Scientist: The target is an MmcQ/YjbR family DNA-binding protein from Actinomycetes: MNRARAIALGLPEATEADHHGIASFRVRGKIFATVPDDRHLRIMLDENGIRSVTAEFPSVCHEYYWGEKLACVVVAIEAASTGLLRELLEDAYRRKAPVSLARQINIAEHEH

The starting nanobody, numbered sequentially along its chain, is: EVQLVESGGGLVQAGGSLRLSCVASGITVEGGWFAWYRQPPGNERDWVATISVFNIRYADSVKGRFTVSRDNAKNTLYLQMNSLEPEDTATYYCWDARRDIWGQGTLVTVSS

The predicted pose of the binder on its target:
């Protein structure tokens, strides 16, 4: 795993911690992404986000289910552009972070 | 044209120190989102540290021994490496996470 860790851990207050034997990326204790192996990233988006990105990038991403529940998108890290990785990680982060932290990312994006 | 150029690598004995530099041109390091990676001989490129306006994080294997910083006046990123071990032997790269630009790398060899 190479680019995903650098991107995830550059987000405000982001940390890495173990989650049942795999690495997880967290903000204020909430998981926004996990790393099941060195080649894949699980990103915690809402259902519309998961379906949208997998439809647009079917050779890079696929849907992942916990039973019948659509749980996350799985991204093949080496096949994804850095821009796609950043966009997905920021989106997942915004869903989990307090509004005050999420706002910091939005302001920085507008200024750059 | 945006470029990142690493320097400061070399041969050092275990327990020693080195400071790597990554000089940026065409962009400013102030407010940027950068990472250090390393590629041990015969292995994949591994994440070492991330620095953004929001966060500074290190891989567990280097925590407490390595420090990332920036000098805005010289438009340079640094990686201060202390208490070096033979397993730190690698080519070290700096990476601009926003623009997906890599430097050419600088070789660090740590002898026992």
């Amino acid at each position: 795993m190479n680019r995903a860790r650098a991107i995830a851990l550059g987000l405000p207050e982001a940390t890495e911690a173990d989650h049942h034997g795999i690495a997880s990326f967290r903000v204020r204790g909430k998981i926004f992404a996990t790393v099941p192996d060195d080649r894949h990233l699980r990103i915690m988006l809402d259902e519309n986000g998961i379906r949208s990105v997998t439809a647009e990038f079917p050779s890079v991403c696929h849907e992942y289910y916990w039973g019948e529940k659509l749980a996350c998108v799985v991204v093949a890290i080496e096949a994804a552009s850095t821009g796609l990785l950043r966009e997905l990680l920021e989106d997942a982060y915004r869903r989990k972070a307090p509004v005050s932290l999420a706002r910091q990312i939005n302001i920085a994006e507008h200024e750059h | 044209e945006v470029q990142l150029v690493e320097s400061g690598g070399g041969l050092v004995q275990a327990g020693g120190s080195l400071r790597l530099s990554c000089v940026a041109s065409g962009i400013t390091v102030e407010g940027g989102w950068f990472a250090w990676y390393r590629q041990p001989p015969g292995n994949e490129r591994d994440w070492v540290a991330t620095i953004s306006v929001f966060n500074i994080r290190y891989a567990d294997s280097v925590k407490g021994r390595f420090t990332v910083s920036r000098d805005n006046a010289k438009n340079t990123l640094y990686l201060q490496m202390n208490s070096l071990e033979p397993e730190d032997t690698a080519t070290y790269y700096c990476w601009d996470a926003r623009r997906d630009i890599w430097g050419q790398g600088t070789l660090v060899t740590v002898s026992s």

Where do they meet?

Colleague: Mainly along the target's first helix, around A6 to G10, and the following loop, with T82 and R86 on another helix. The binder uses its CDRs and framework residues Y37 and W47. All structures and binding effects here are computed, not measured.

Scientist: What does A to V at position 97, in CDR3, do?

Colleague: The candidate is predicted to bind far worse. The binder's A97 backbone hydrogen-bonds to target R86, and with valine no reliable complex emerges. That bond needs no side chain, so the contacts leave the loss unexplained.

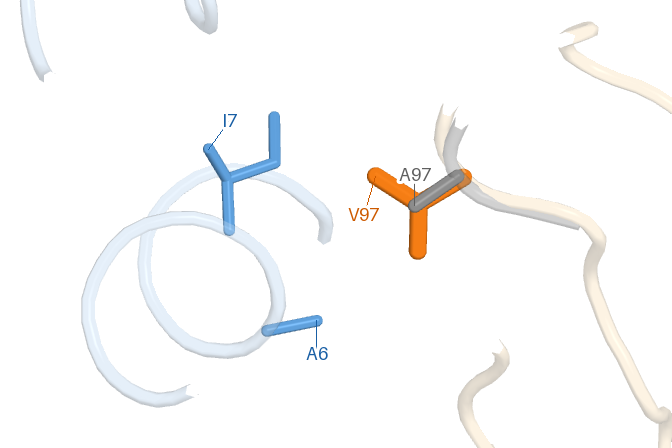
A to V at position 97, overlaid on the earlier pose near target A6 and I7, with the old side chain gray, the new orange and target residues blue. Here and below, any dashes link polar atoms that lie close in one sampled model; the description keeps to bonds found in a majority of the models.

Scientist: And N to I at position 55, in CDR2?

Colleague: Predicted affinity is much lower, with no dependable pose. The binder's N55 hydrogen-bonds to the target backbone at L9, L11 and A14. Isoleucine has no amide, so it probably leaves those polar groups unpartnered.

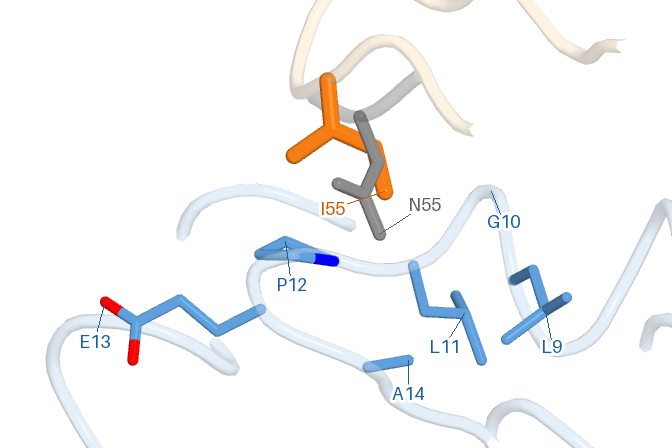
N to I at position 55, beside target L9 through A14.

Scientist: How about R to Y at position 98 with D to T at position 100, both in CDR3?

Colleague: The pair is predicted to bind worse. Tyrosine rests against target H112, which arginine only grazed, and binder W47 gains contact with target N2. Threonine still touches target T82 but loses aspartate's hydrogen bond to it, a possible cause that this pair cannot isolate.

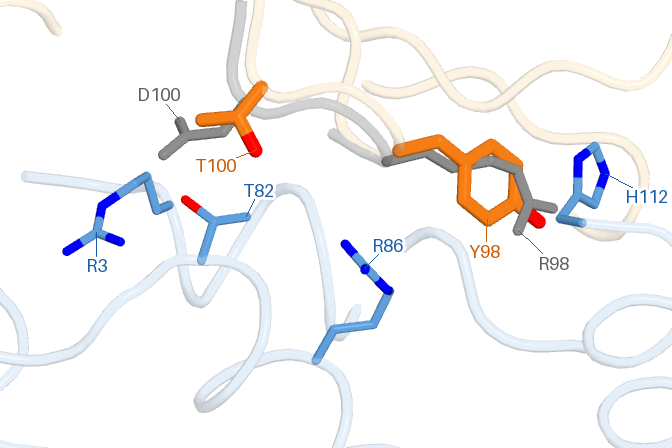
R to Y at position 98 and D to T at position 100, with target R3, T82, R86 and H112.

Scientist: What about V to E at position 53, in CDR2, with R to Y at position 98?

Colleague: This candidate is predicted to bind better and becomes the working design. Glutamate brushes target A108 and H112, where valine had no consistent contact. Tyrosine lies against target R86 and H112, and an aromatic ring may suit R86 better than another positive charge. Neither mutation can take the credit alone.

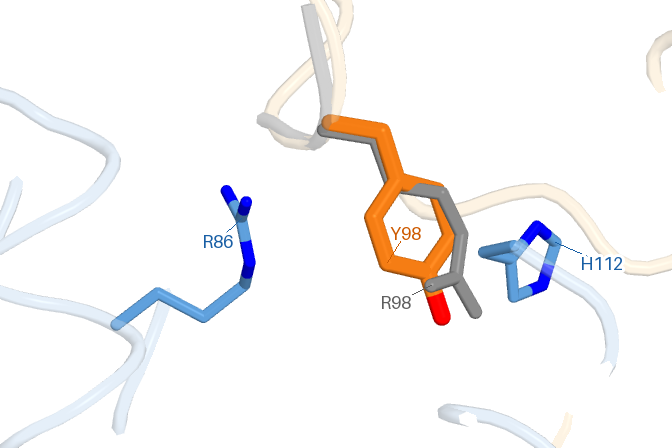
R to Y at position 98, with target R86 and H112.

Scientist: Take W to E at position 95 and Y to E at position 98, in CDR3.

Colleague: Predicted affinity falls sharply, and the docking becomes uncertain. The binder's W95 covers target R3, A6, I7 and T82, while its Y98 meets R86 and H112. Glutamates might seem to suit the arginines, but they probably cannot replace those broad ring surfaces.

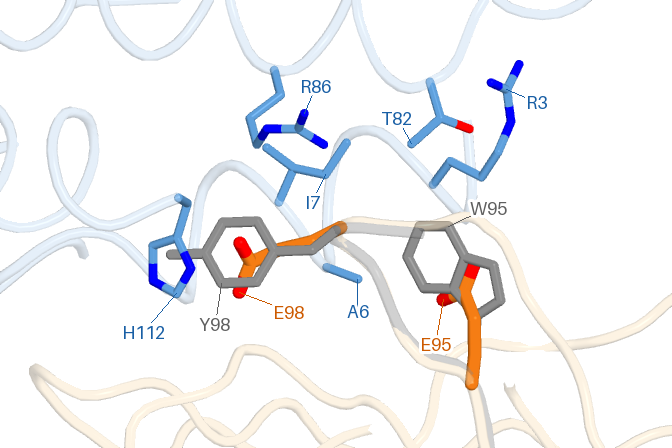
W to E at position 95 and Y to E at position 98, overlaid on the earlier pose near target R3, A6, I7, T82, R86 and H112.

Scientist: And D to N at position 100?

Colleague: It is predicted to bind worse. Like threonine, asparagine stays against target T82 without the hydrogen bond, suggesting that a carboxylate is the better acceptor here. Elsewhere, binder Y37 gains contact with target M1, and binder E44 nears the similarly charged target D38.

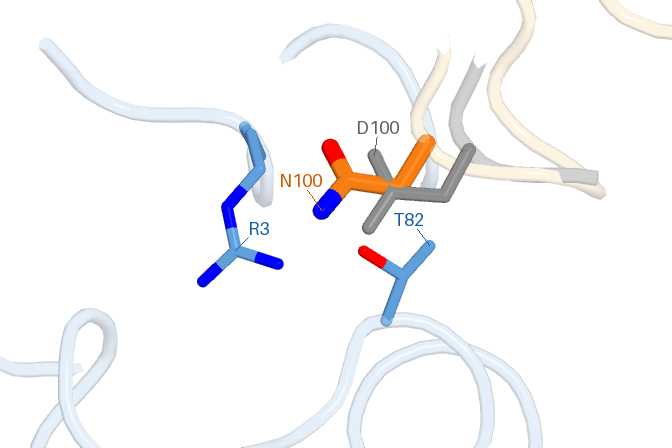
D to N at position 100, with target R3 and T82.

Scientist: What of N to V at position 55 with D to Q at position 100?

Colleague: Together they give much lower predicted affinity and no trustworthy pose. Valine's side chain cannot hydrogen-bond to the target backbone, and glutamine removes the carboxylate that bonded to target T82. Either could contribute.

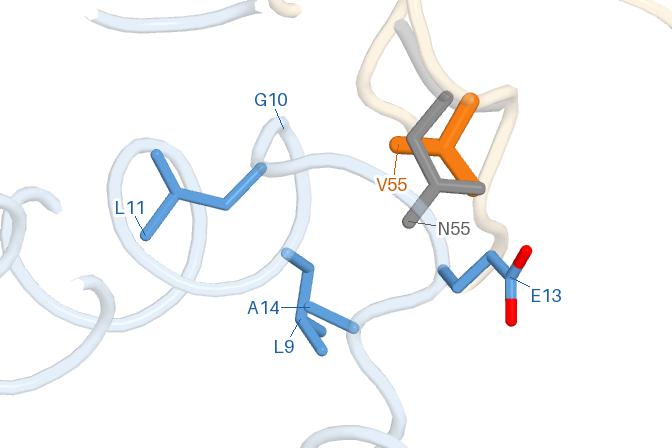
N to V at position 55, overlaid on the earlier pose near target L9, G10, L11, E13 and A14.

Scientist: Does A to P at position 35, in CDR1, matter?

Colleague: The candidate is predicted to bind far worse, with no settled placement. Alanine only skims target A6, so lost contact explains little. Proline lacks a backbone NH and may distort the binder's strand.

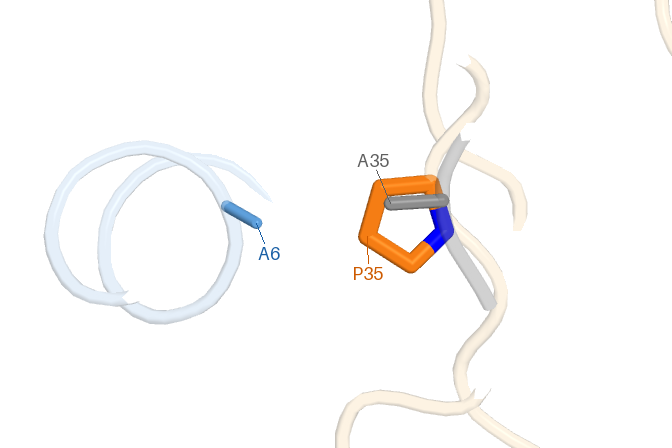
A to P at position 35, with target A6.

Scientist: And Y to S at position 98?

Colleague: Predicted affinity is far lower, and the complex is poorly defined. Serine is presumably too small to reproduce the ring's contact with target R86 and H112.

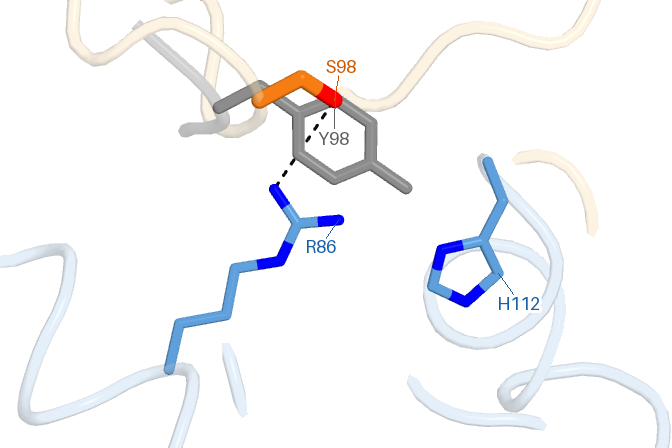
Y to S at position 98, with target R86 and H112.

Scientist: What happens with W to F at position 33, in CDR1?

Colleague: That is predicted to bind much worse, without a convincing pose. In the working design, W33 lies over target I7, G10 and L11 and hydrogen-bonds to the A6 backbone. Phenylalanine is smaller and lacks the ring NH, which may matter in this particular design.

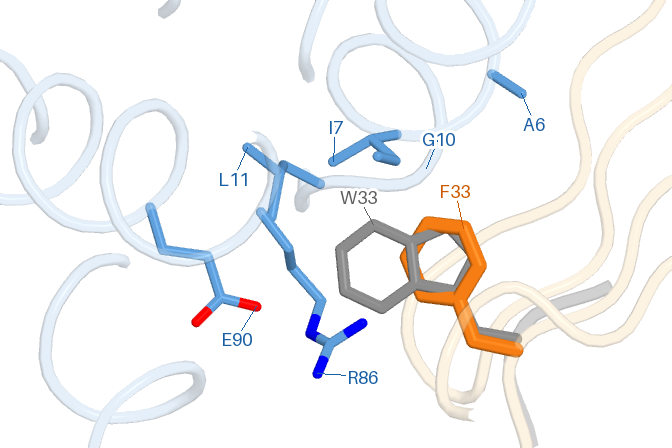
W to F at position 33, with target A6, I7, G10, L11, R86 and E90.

Scientist: How does R to N at position 57, in CDR2, fare?

Colleague: Predicted affinity is higher, and the mutation joins the working design. Asparagine keeps arginine's contact with target L9 and its hydrogen bond to the A14 backbone, and adds a bond to the L9 backbone. A short amide seems to fit this helix end well. Binder Y37 also picks up target M1.

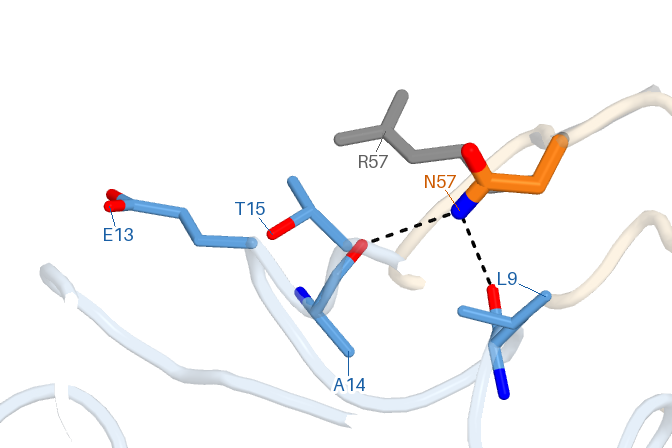
R to N at position 57, with target L9, E13, A14 and T15.

Scientist: And W to F at position 33 on this background?

Colleague: Predicted affinity is about unchanged, and the working design keeps tryptophan. Phenylalanine still covers target I7 and G10, though the L11 contact and A6 bond disappear. Perhaps the binder's N57 now anchors the pose enough to make them dispensable.

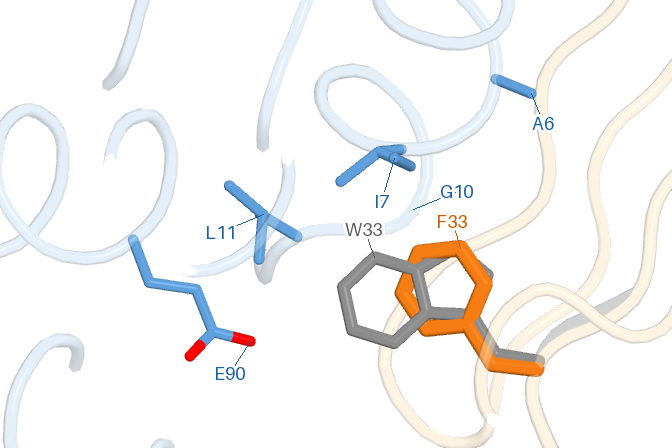
W to F at position 33, with target A6, I7, G10, L11 and E90.

Scientist: What about N to M at position 57?

Colleague: It is predicted to bind far worse. Methionine still touches target L9, but the hydrogen bonds to the L9 and A14 backbone vanish. Across arginine, asparagine and methionine, the predictions appear to follow backbone bonding.

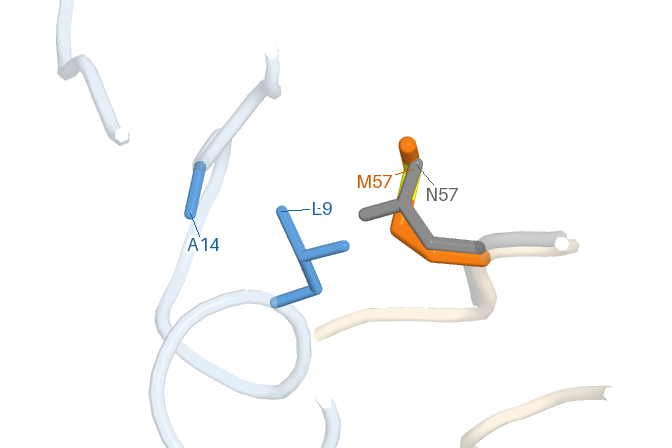
N to M at position 57, with target L9 and A14.

Scientist: Consider T to A at position 50 with F to A at position 54, in CDR2.

Colleague: Predicted affinity drops steeply, and no reliable pose remains. The binder loses both the hydroxyl that bonds to the target's A6 backbone and the ring that meets target P12, Q104, I105 and A108. Their shares cannot be separated.

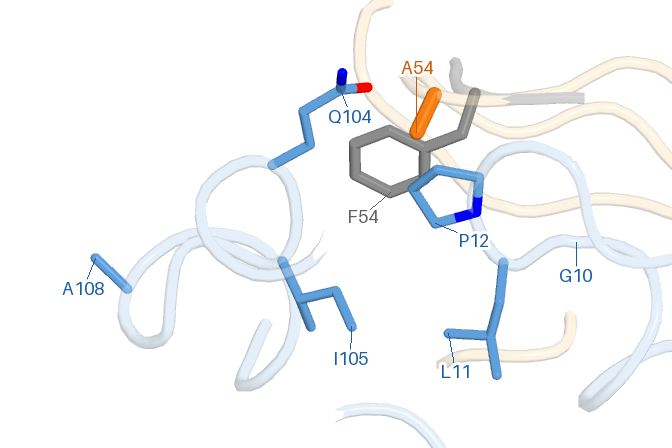
F to A at position 54, with target G10, L11, P12, Q104, I105 and A108.

Scientist: And S to R at position 52, in the same loop?

Colleague: The candidate is predicted to bind much worse, with its position on the target unresolved. Serine sits against target G10 and hydrogen-bonds to its backbone. Glycine allows a close approach, which probably leaves no room for arginine.

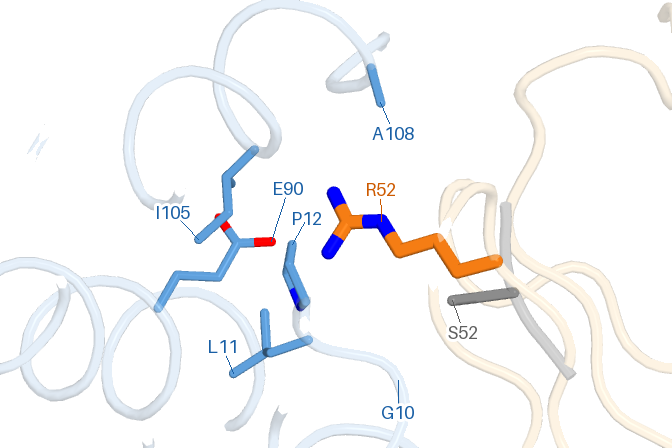
S to R at position 52, with target G10, L11, P12, E90, I105 and A108.

Scientist: What does A to V at position 97 do in the current working design?

Colleague: Here it is predicted to bind better, and it is kept. The backbone bond to target R86 goes, valine lightly touches target A6, I7, T82 and R86, and binder W33 gains contact with R86. Binder E44 also approaches target E78, a like charge. These shifts do not clearly explain the reversal, but the effect evidently depends on the mutations already present.

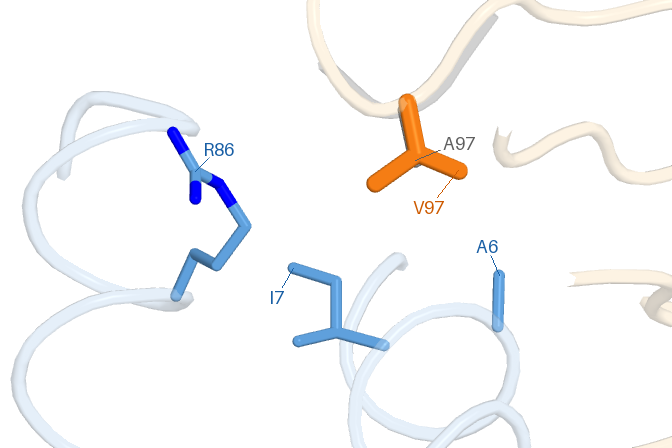
A to V at position 97, with target A6, I7 and R86.

Scientist: Which design is best overall?

Colleague: This one, which carries E53, N57, V97 and Y98 and is predicted to bind far better than the start: EVQLVESGGGLVQAGGSLRLSCVASGITVEGGWFAWYRQPPGNERDWVATISEFNINYADSVKGRFTVSRDNAKNTLYLQMNSLEPEDTATYYCWDVYRDIWGQGTLVTVSS

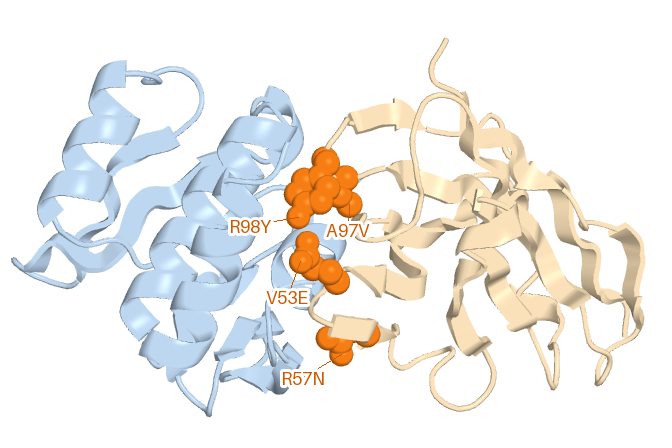
The final complex, with the target pale blue, the binder pale orange and side chains that differ from the start as orange spheres.

Scientist: So what does this target want from a binder?

Colleague: The predictions favor compact polar side chains along the exposed backbone of its first helix and loop: binder S52, N55 and N57, with T50 also bonding there. They favor aromatic cover around these, from binder W33 over target I7 and G10, and Y98 against target R86. Binder W95 and F54 supply further cover, though each was changed only in a pair. Aspartate is preferred at binder position 100, facing target T82.

They disfavor nonpolar replacements at binder positions 55 and 57, arginine at 52, proline at 35 and serine at 98. Phenylalanine at 33 and valine at 97 depend on context, so each needs judging within the design that carries it.